# Substitutions in a minibinder against flagellar FliJ

The target was the flagellar protein FliJ from Acidobacteriota.

Target sequence: MARFRFRLEPVLQMRQRAEDQAQQALARAERQLQEAERGLALAENRLGDAYAAANEAERGGADVIRLTWHRNWIVVKTRDVEAARLDVRDRLETRDLRLRQAQEARKQRLVLARFKDRAQQAYDADVARLEMQAIDELATIKAARRAGDFQ

Starting binder sequence: SPTMAELFDRLVRAFRDLDYDDLIETLIQARVLALDDGDEEADRVLTRFGFKVQDRMGEDEDEDDD

Predicted structure:
């Protein structure tokens, strides 16, 4: 009786490595998304600070030159928020792509792993059947010898 | 994206031609499609076909190992 061999074992191992790589790429994309989200929150806070500073200067009676400086500063911080929003959008698109790739790699490994399990189960059932056949044959020979002894 | 029928046609051609790289890749694609669709009949057929593929792959290797 030949031992169990799963002929697709090298392919299963390759798919496991591909899944691991896809999961690592997903983890990197998730970290980059989190960093972009923190960058957006920081840019929003700085814009809020710029508005607060402009309001304080206006209440304090700042001259037109100073008020113009505050207006320009708000424009700069508004552009910073817009850039951070685009970065978050880009990171979301990348993360969603890596998620789809990791899910596909998982499915490809999973279907092979399940096929291996079924092949193992079929092998084990066949071994058990052959053992029962051998036991039955020995019992038949023993019974035939006992019958011959009484003749 | 290919249908199950198209994938079965590719499996038959790859098996006939002994193109094991294409056969294995197509088998994986077909089993993923069966998984996604919940197609239990296709899954059973693909499992039986996979046993035939393994048997063919093992014939020469078992003789060489003996």
């Amino acid at each position: 009786m030949a031992r169990f061999r799963f002929r697709l074992e090298p392919v299963l191992q390759m798919r496991q490595r591909a899944e691991d790589q896809a999961q690592q790429a997903l983890a990197r994309a998730e970290r980059q998304l989190q960093e972009a989200e923190r960058g957006l929150a920081l840019a929003e806070n700085r814009l809020g600070d710029a508005y607060a500073a402009a309001n304080e200067a206006e209440r304090g009676g700042a001259d037109v030159i100073r008020l113009t400086w505050h207006r320009n500063w708000i424009v700069v911080k508004t552009r910073d928020v817009e850039a951070a929003r685009l970065d978050v959008r880009d990171r979301l698109e990348t993360r969603d792509l890596r998620l789809r790739q990791a899910q596909e790699a998982r499915k490809q490994r999973l279907v092979l792993a399940r096929f291996k399990d079924r092949a193992q189960q079929a092998y084990d059932a066949d071994v058990a059947r052959l053992e029962m056949q051998a036991i039955d044959e020995l019992a038949t020979i023993k019974a035939a010898r006992r019958a011959g002894d009484f003749q | 994206s290919p249908t199950m029928a198209e994938l079965f046609d590719r499996l038959v051609r790859a098996f006939r031609d002994l193109d094991y790289d294409d056969l294995i890749e197509t088998l994986i694609q077909a089993r993923v499609l069966a998984l996604d669709d919940g197609d239990e009949e296709a899954d059973r057929v693909l499992t039986r076909f996979g046993f035939k593929v393994q048997d063919r792959m093992g014939e020469d290797e078992d003789e060489d190992d003996d």

All structures and binding effects described here were predicted by computation, not measured.

## 1. L35V and F51L

Introducing L35V and F51L was predicted to lower binding sharply relative to the template, meaning the best design so far (here the starting binder). In the template, L35 rested against target K107 and V111, and F51 against target F115, R118, A119 and A122. The variant could not be placed reliably on FliJ, possibly because both substitutions removed hydrophobic bulk.

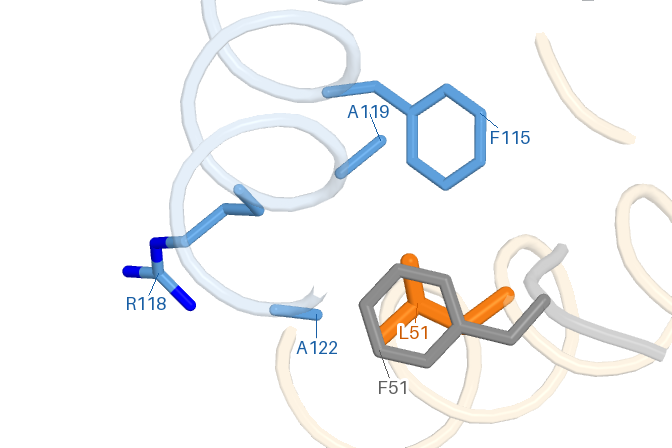
F51L is shown with the old side chain in gray, the new one in orange, and target F115, R118, A119 and A122 in blue. Each close-up shows one of several predicted models, with close polar atoms joined by dashes; some don't hold up in repeat predictions, and the text doesn't count them.

## 2. E25N and G58K

If tested, E25N with G58K was expected to fall far behind the template. E25 had formed a salt bridge with target R15, and G58 had grazed target R7. No dependable binding mode emerged. Removing an acid and adding a base may both have suited this arginine-rich surface poorly.

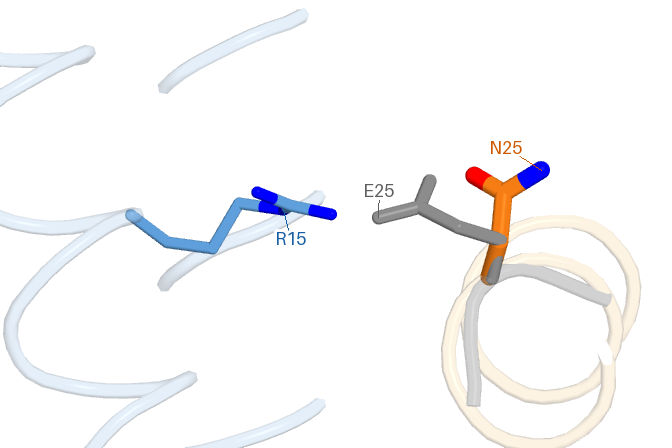
E25N is overlaid on the template's pose beside target R15.

## 3. L35H and G58K

In the presence of L35H and G58K, modelled binding appeared greatly diminished. Histidine replaced the less polar leucine on target K107 and V111, while lysine again added positive charge at a position near target R7. The variant's placement was uncertain, and neither effect was isolated.

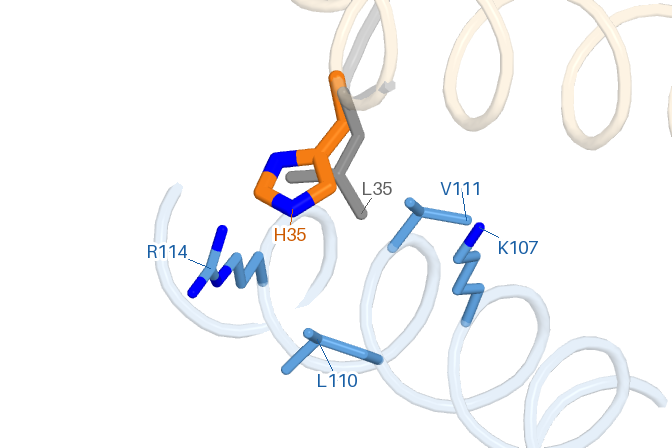
L35H is overlaid on the template's pose with target K107, L110, V111 and R114.

## 4. Q54W and G58L

The binder was altered by Q54W and G58L, and its predicted grip loosened greatly. Q54 had contacted target F6, R7 and F115 and hydrogen-bonded to the R7 backbone, while G58 only brushed R7. No reliable complex was obtained. Tryptophan may have been too bulky to reproduce the glutamine's hydrogen bond.

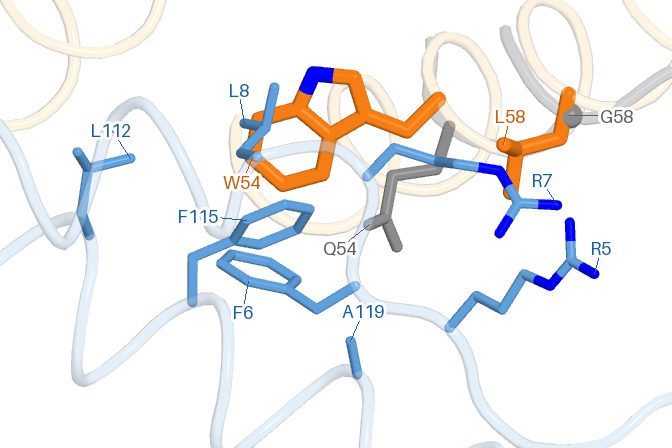
Q54W and G58L are overlaid on the template's pose near target R5, F6, R7 and F115.

## 5. F51D and Q54K

The computed binding outlook for F51D with Q54K was strongly negative. Aspartate replaced the ring lying on target F115, R118, A119 and A122, and lysine replaced the amide bonded to the backbone of target R7. The variant found no convincing position, plausibly because charged groups are costly to bury.

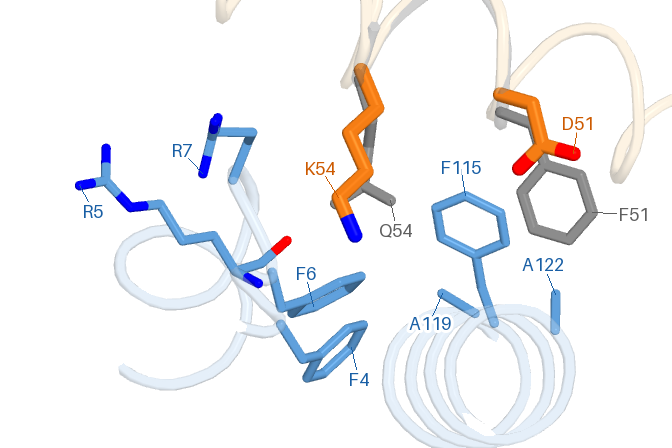
F51D and Q54K are overlaid on the template's pose near target F6, R7, F115, A119 and A122.

## 6. V32M and E61D

Introducing V32M and E61D was predicted to reduce binding severely. V32 had nestled among target K107, Q108 and V111, and E61 had formed salt bridges with target R5 and R7. The new contacts were uncertain, but methionine may have been too long for its site, or aspartate too short to reach both arginines.

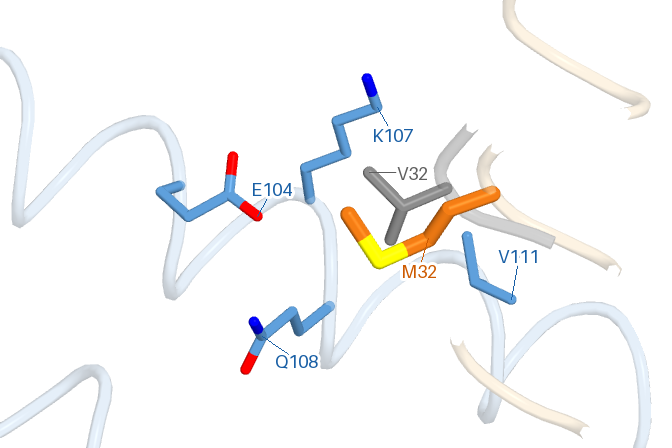
V32M is shown with target E104, K107, Q108 and V111.

## 7. D36Y and G50T

If tested, D36Y with G50T was expected to trail the template by a wide margin. D36 had lain against target K107 and paired with its charge, which a neutral tyrosine cannot do. G50 had made only glancing contact with target F115. Without a trustworthy model of the complex, the threonine's role remained unclear.

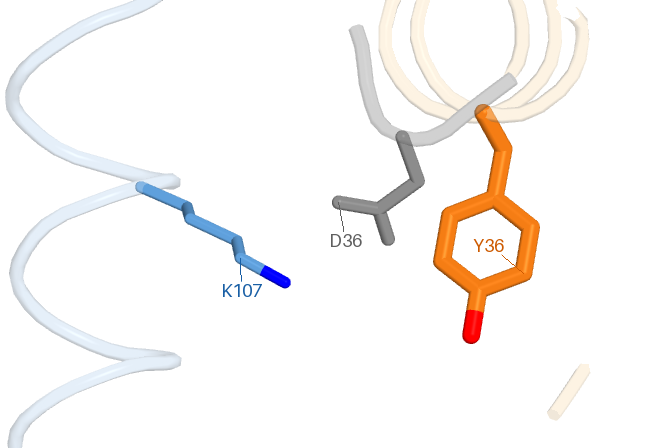
D36Y is overlaid on the template's pose beside target K107.

## 8. L35N and D62E

With L35N and D62E present, predicted binding appeared much weaker. N35 exchanged the leucine's packing against target K107 and V111 for a hydrogen bond to target R114. D62 had skimmed target R5, whereas E62 made no lasting contact. Binder I28 also lost target L112, and binder R31 came near the like charge of target R114. The new hydrogen bond apparently did not offset these costs.

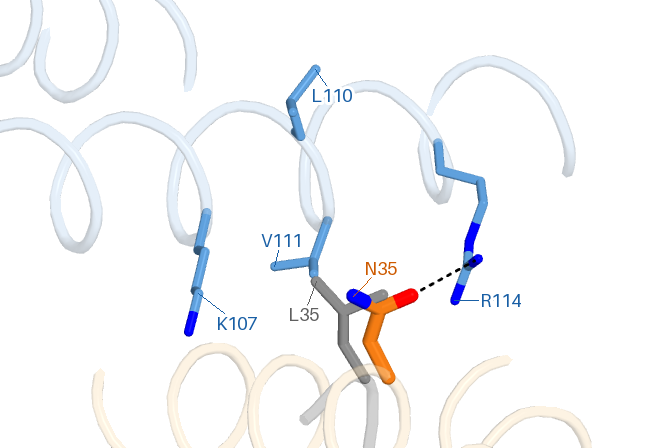
L35N is shown with target K107, L110, V111 and R114.

## 9. I24D and R31K

The binder received I24D and R31K, and its modelled hold became far looser. I24 had covered target L8 and V11, a nonpolar patch probably ill suited to aspartate. R31 had touched target V111 while sitting near positively charged target R118, and lysine kept that like charge. No clear binding mode was found.

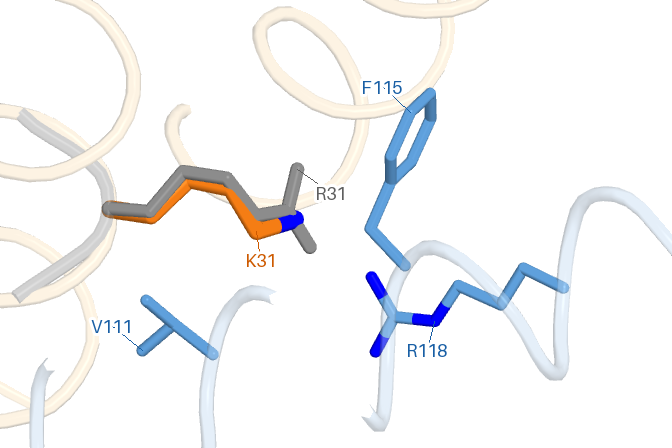
R31K is overlaid on the template's pose with target V111, F115 and R118.

## 10. R31A and G58L

The predicted outlook for R31A with G58L was positive, and this variant became the template. A31 kept the contact with target V111 but shed the like charge near target R118. L58 lay against target R5 and R7, where glycine had scarcely reached R7. Binder E61 gained packing against target R7, and binder Q54 lost target F115.

Relief of repulsion, added packing or both could explain the gain. Since G58L was tolerated here, Q54W was the likelier liability in variant 4.

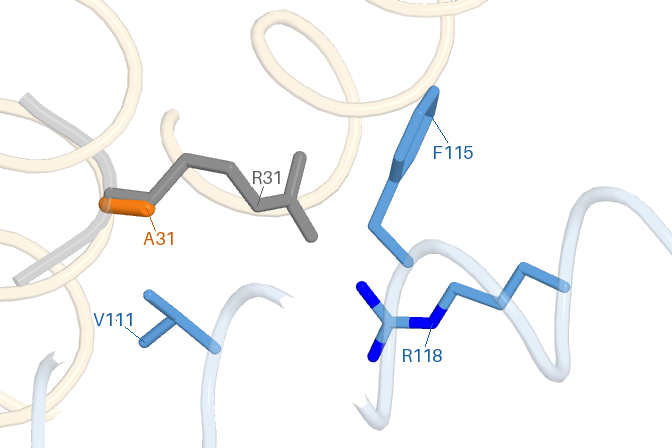
R31A is shown with target V111, F115 and R118.

## 11. L35D and F51L

Introducing L35D and F51L was predicted to lower binding relative to the new template. D35 formed a salt bridge with target R114 but gave up target K107 and V111. L51 kept target F115, A119 and A122 but lost R118. The lost packing seemingly outweighed the new charge pair.

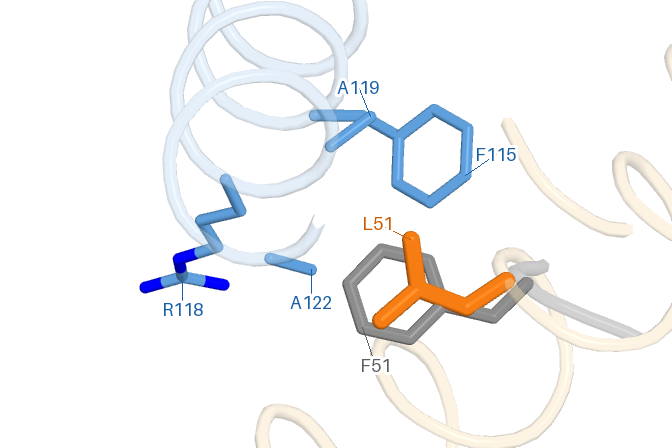
F51L is shown with target F115, R118, A119 and A122.

## 12. D43T and F51Q

If tested, D43T with F51Q was expected to finish far behind the template. There, D43 bridged target R114 and R118, and F51 covered target F115, R118, A119 and A122. The variant had no well-defined placement, perhaps because two neutral polar residues could supply neither the charge nor the aromatic surface.

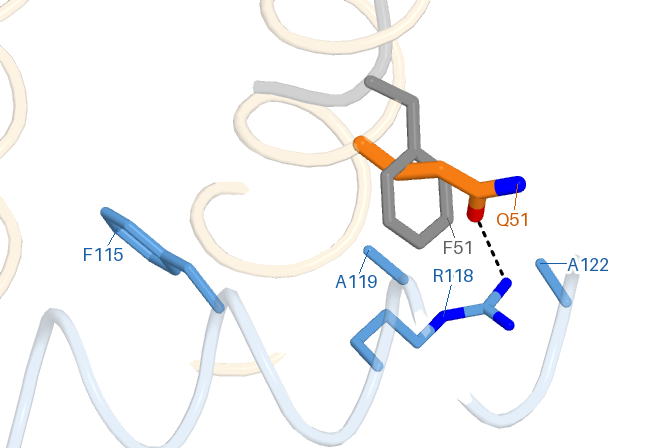
F51Q is shown with target F115, R118, A119 and A122.

## 13. I28M and A31I

In the presence of I28M and A31I, computed binding appeared greatly reduced. I28 had fitted against target Q108 and L112, and A31 against target V111. Both positions stayed hydrophobic, so shape or crowding was a possible cause, although the complex was too uncertain to confirm this.

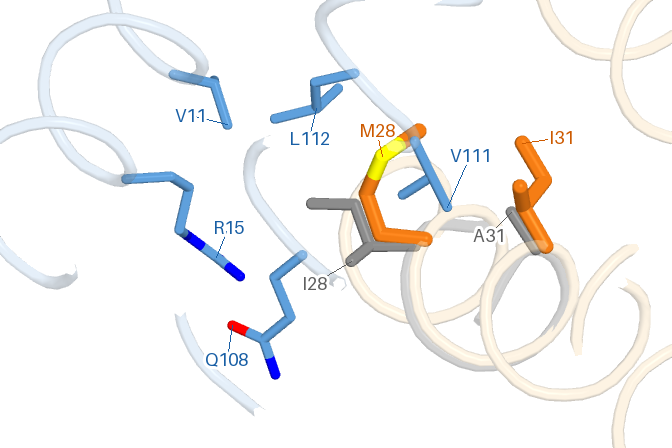
I28M and A31I are overlaid on the template's pose near target Q108, V111 and L112.

## 14. T47V and E61P

The binder was altered by T47V and E61P, and its predicted grip slackened severely. V47 still touched target R118 but lacked the hydroxyl that had hydrogen-bonded to it. P61 made no stable contact, forfeiting the salt bridges to target R5 and R7, and binder F51 lost target A122. Proline may also have disturbed the binder's third helix.

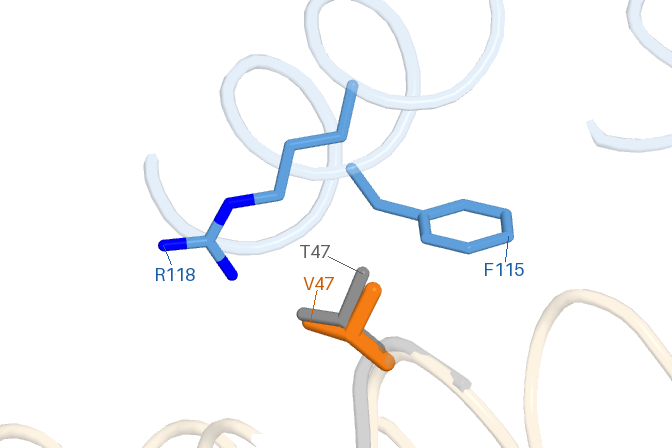
T47V is shown with target F115 and R118.

## 15. G50V and L58A

The modelled outlook for G50V with L58A was favorable, and this variant became the template. V50 packed against target F115, which glycine had only grazed. Binder L27, A31 and L46 also gained contact with that ring, while binder F51 lost it. A58 kept target R7 but released R5. Fuller enclosure of target F115 was a plausible source of the gain, though neither substitution was tried alone.

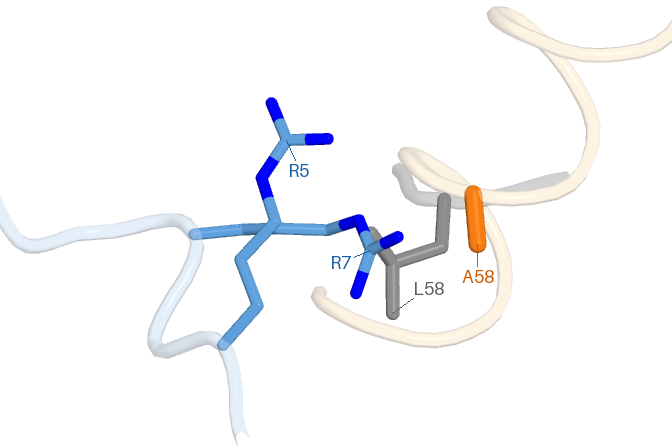
L58A is shown with target R5 and R7.

## 16. L35I and D36L

Introducing L35I and D36L was predicted to weaken binding greatly relative to the updated template. Both original residues had leaned on target K107, with L35 also touching target V111 and D36 supplying a salt bridge. No credible complex emerged. As in variant 7, losing the acid may have mattered, as might isoleucine's different branching.

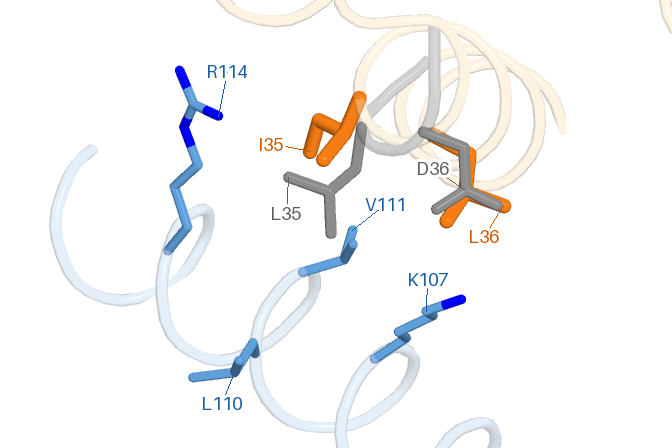
L35I and D36L are shown with target K107, L110, V111 and R114.

## 17. I28T and Q54F

If tested, I28T with Q54F was expected to rank far below the template. Threonine offered less nonpolar surface than I28 had presented to target Q108 and L112. Q54 had touched target F6 and hydrogen-bonded to the backbone of target R7, a bond the phenylalanine ring cannot make. Either change could explain why the variant was not reliably placed.

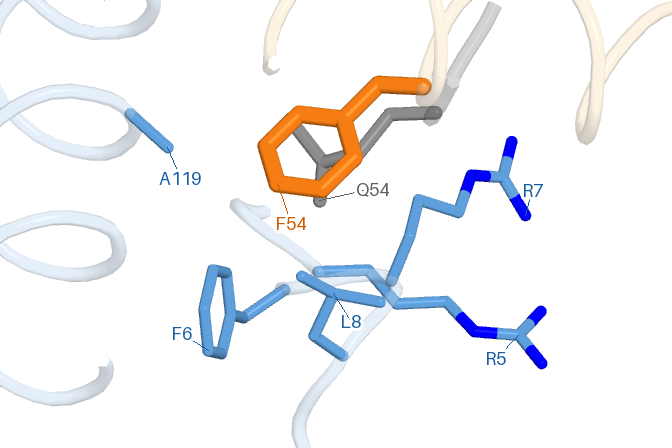
Q54F is shown with target R5, F6, R7, L8 and A119.

## 18. D43M and Q54K

With D43M and Q54K present, modelled binding appeared sharply diminished. Methionine removed the charge that had paired with target R114 and R118, and lysine replaced the glutamine bonded to the backbone of target R7. The bound arrangement was unresolved, but both substitutions made the binder less negative, probably a disadvantage against this basic site.

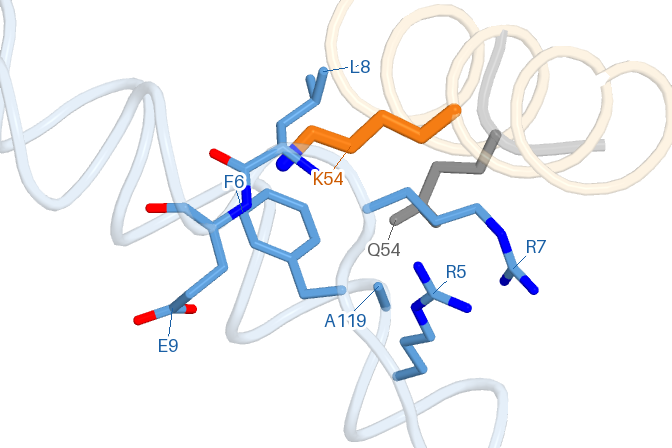
Q54K is overlaid on the template's pose near target R5, F6, R7 and L8.

## Final design and target preferences

The best design was variant 15, which carried R31A, G50V and G58A relative to the start. Its predicted binding was far better than the starting binder's, and its interface was modelled with confidence.

Final binder sequence: SPTMAELFDRLVRAFRDLDYDDLIETLIQAAVLALDDGDEEADRVLTRFVFKVQDRMAEDEDEDDD

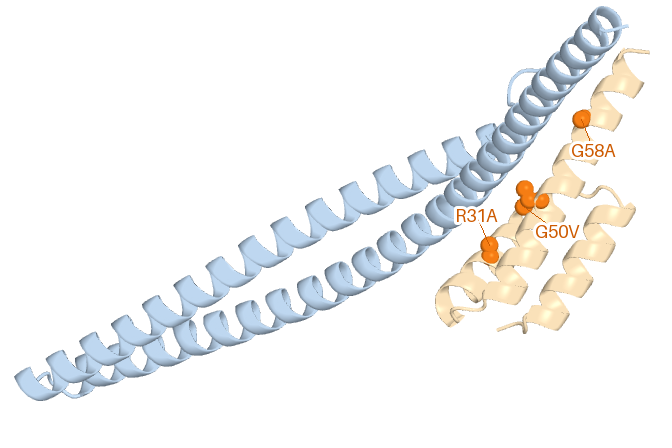
The final complex is shown with the target in pale blue, the binder in pale orange, and the side chains changed by R31A, G50V and G58A as orange spheres.

The predictions favored a hydrophobic binder face bordered by acids. On the binder's second helix, I24 covered target L8 and V11, while I28, V32 and L35 lined target K107, Q108, V111 and L112. Binder L27, L46, V50 and a small, uncharged A31 surrounded target F115, and aromatic F51 covered target R118, A119 and A122. Nonpolar M57 and A58 lay against target R7.

Among polar residues, the predictions favored acids at binder position 36 for target K107, at 43 for target R114 and R118, and at 61 for target R5 and R7. They also favored the hydrogen bonds from binder T47 to target R118 and from binder Q54 to the backbone of target R7.

They disfavored removing those acids, adding positive charge near the target's arginines, placing polar residues at binder positions 24, 28, 35 or 51, and replacing Q54 with an aromatic residue or lysine. Because every variant carried two substitutions, these preferences for individual positions remained inferences.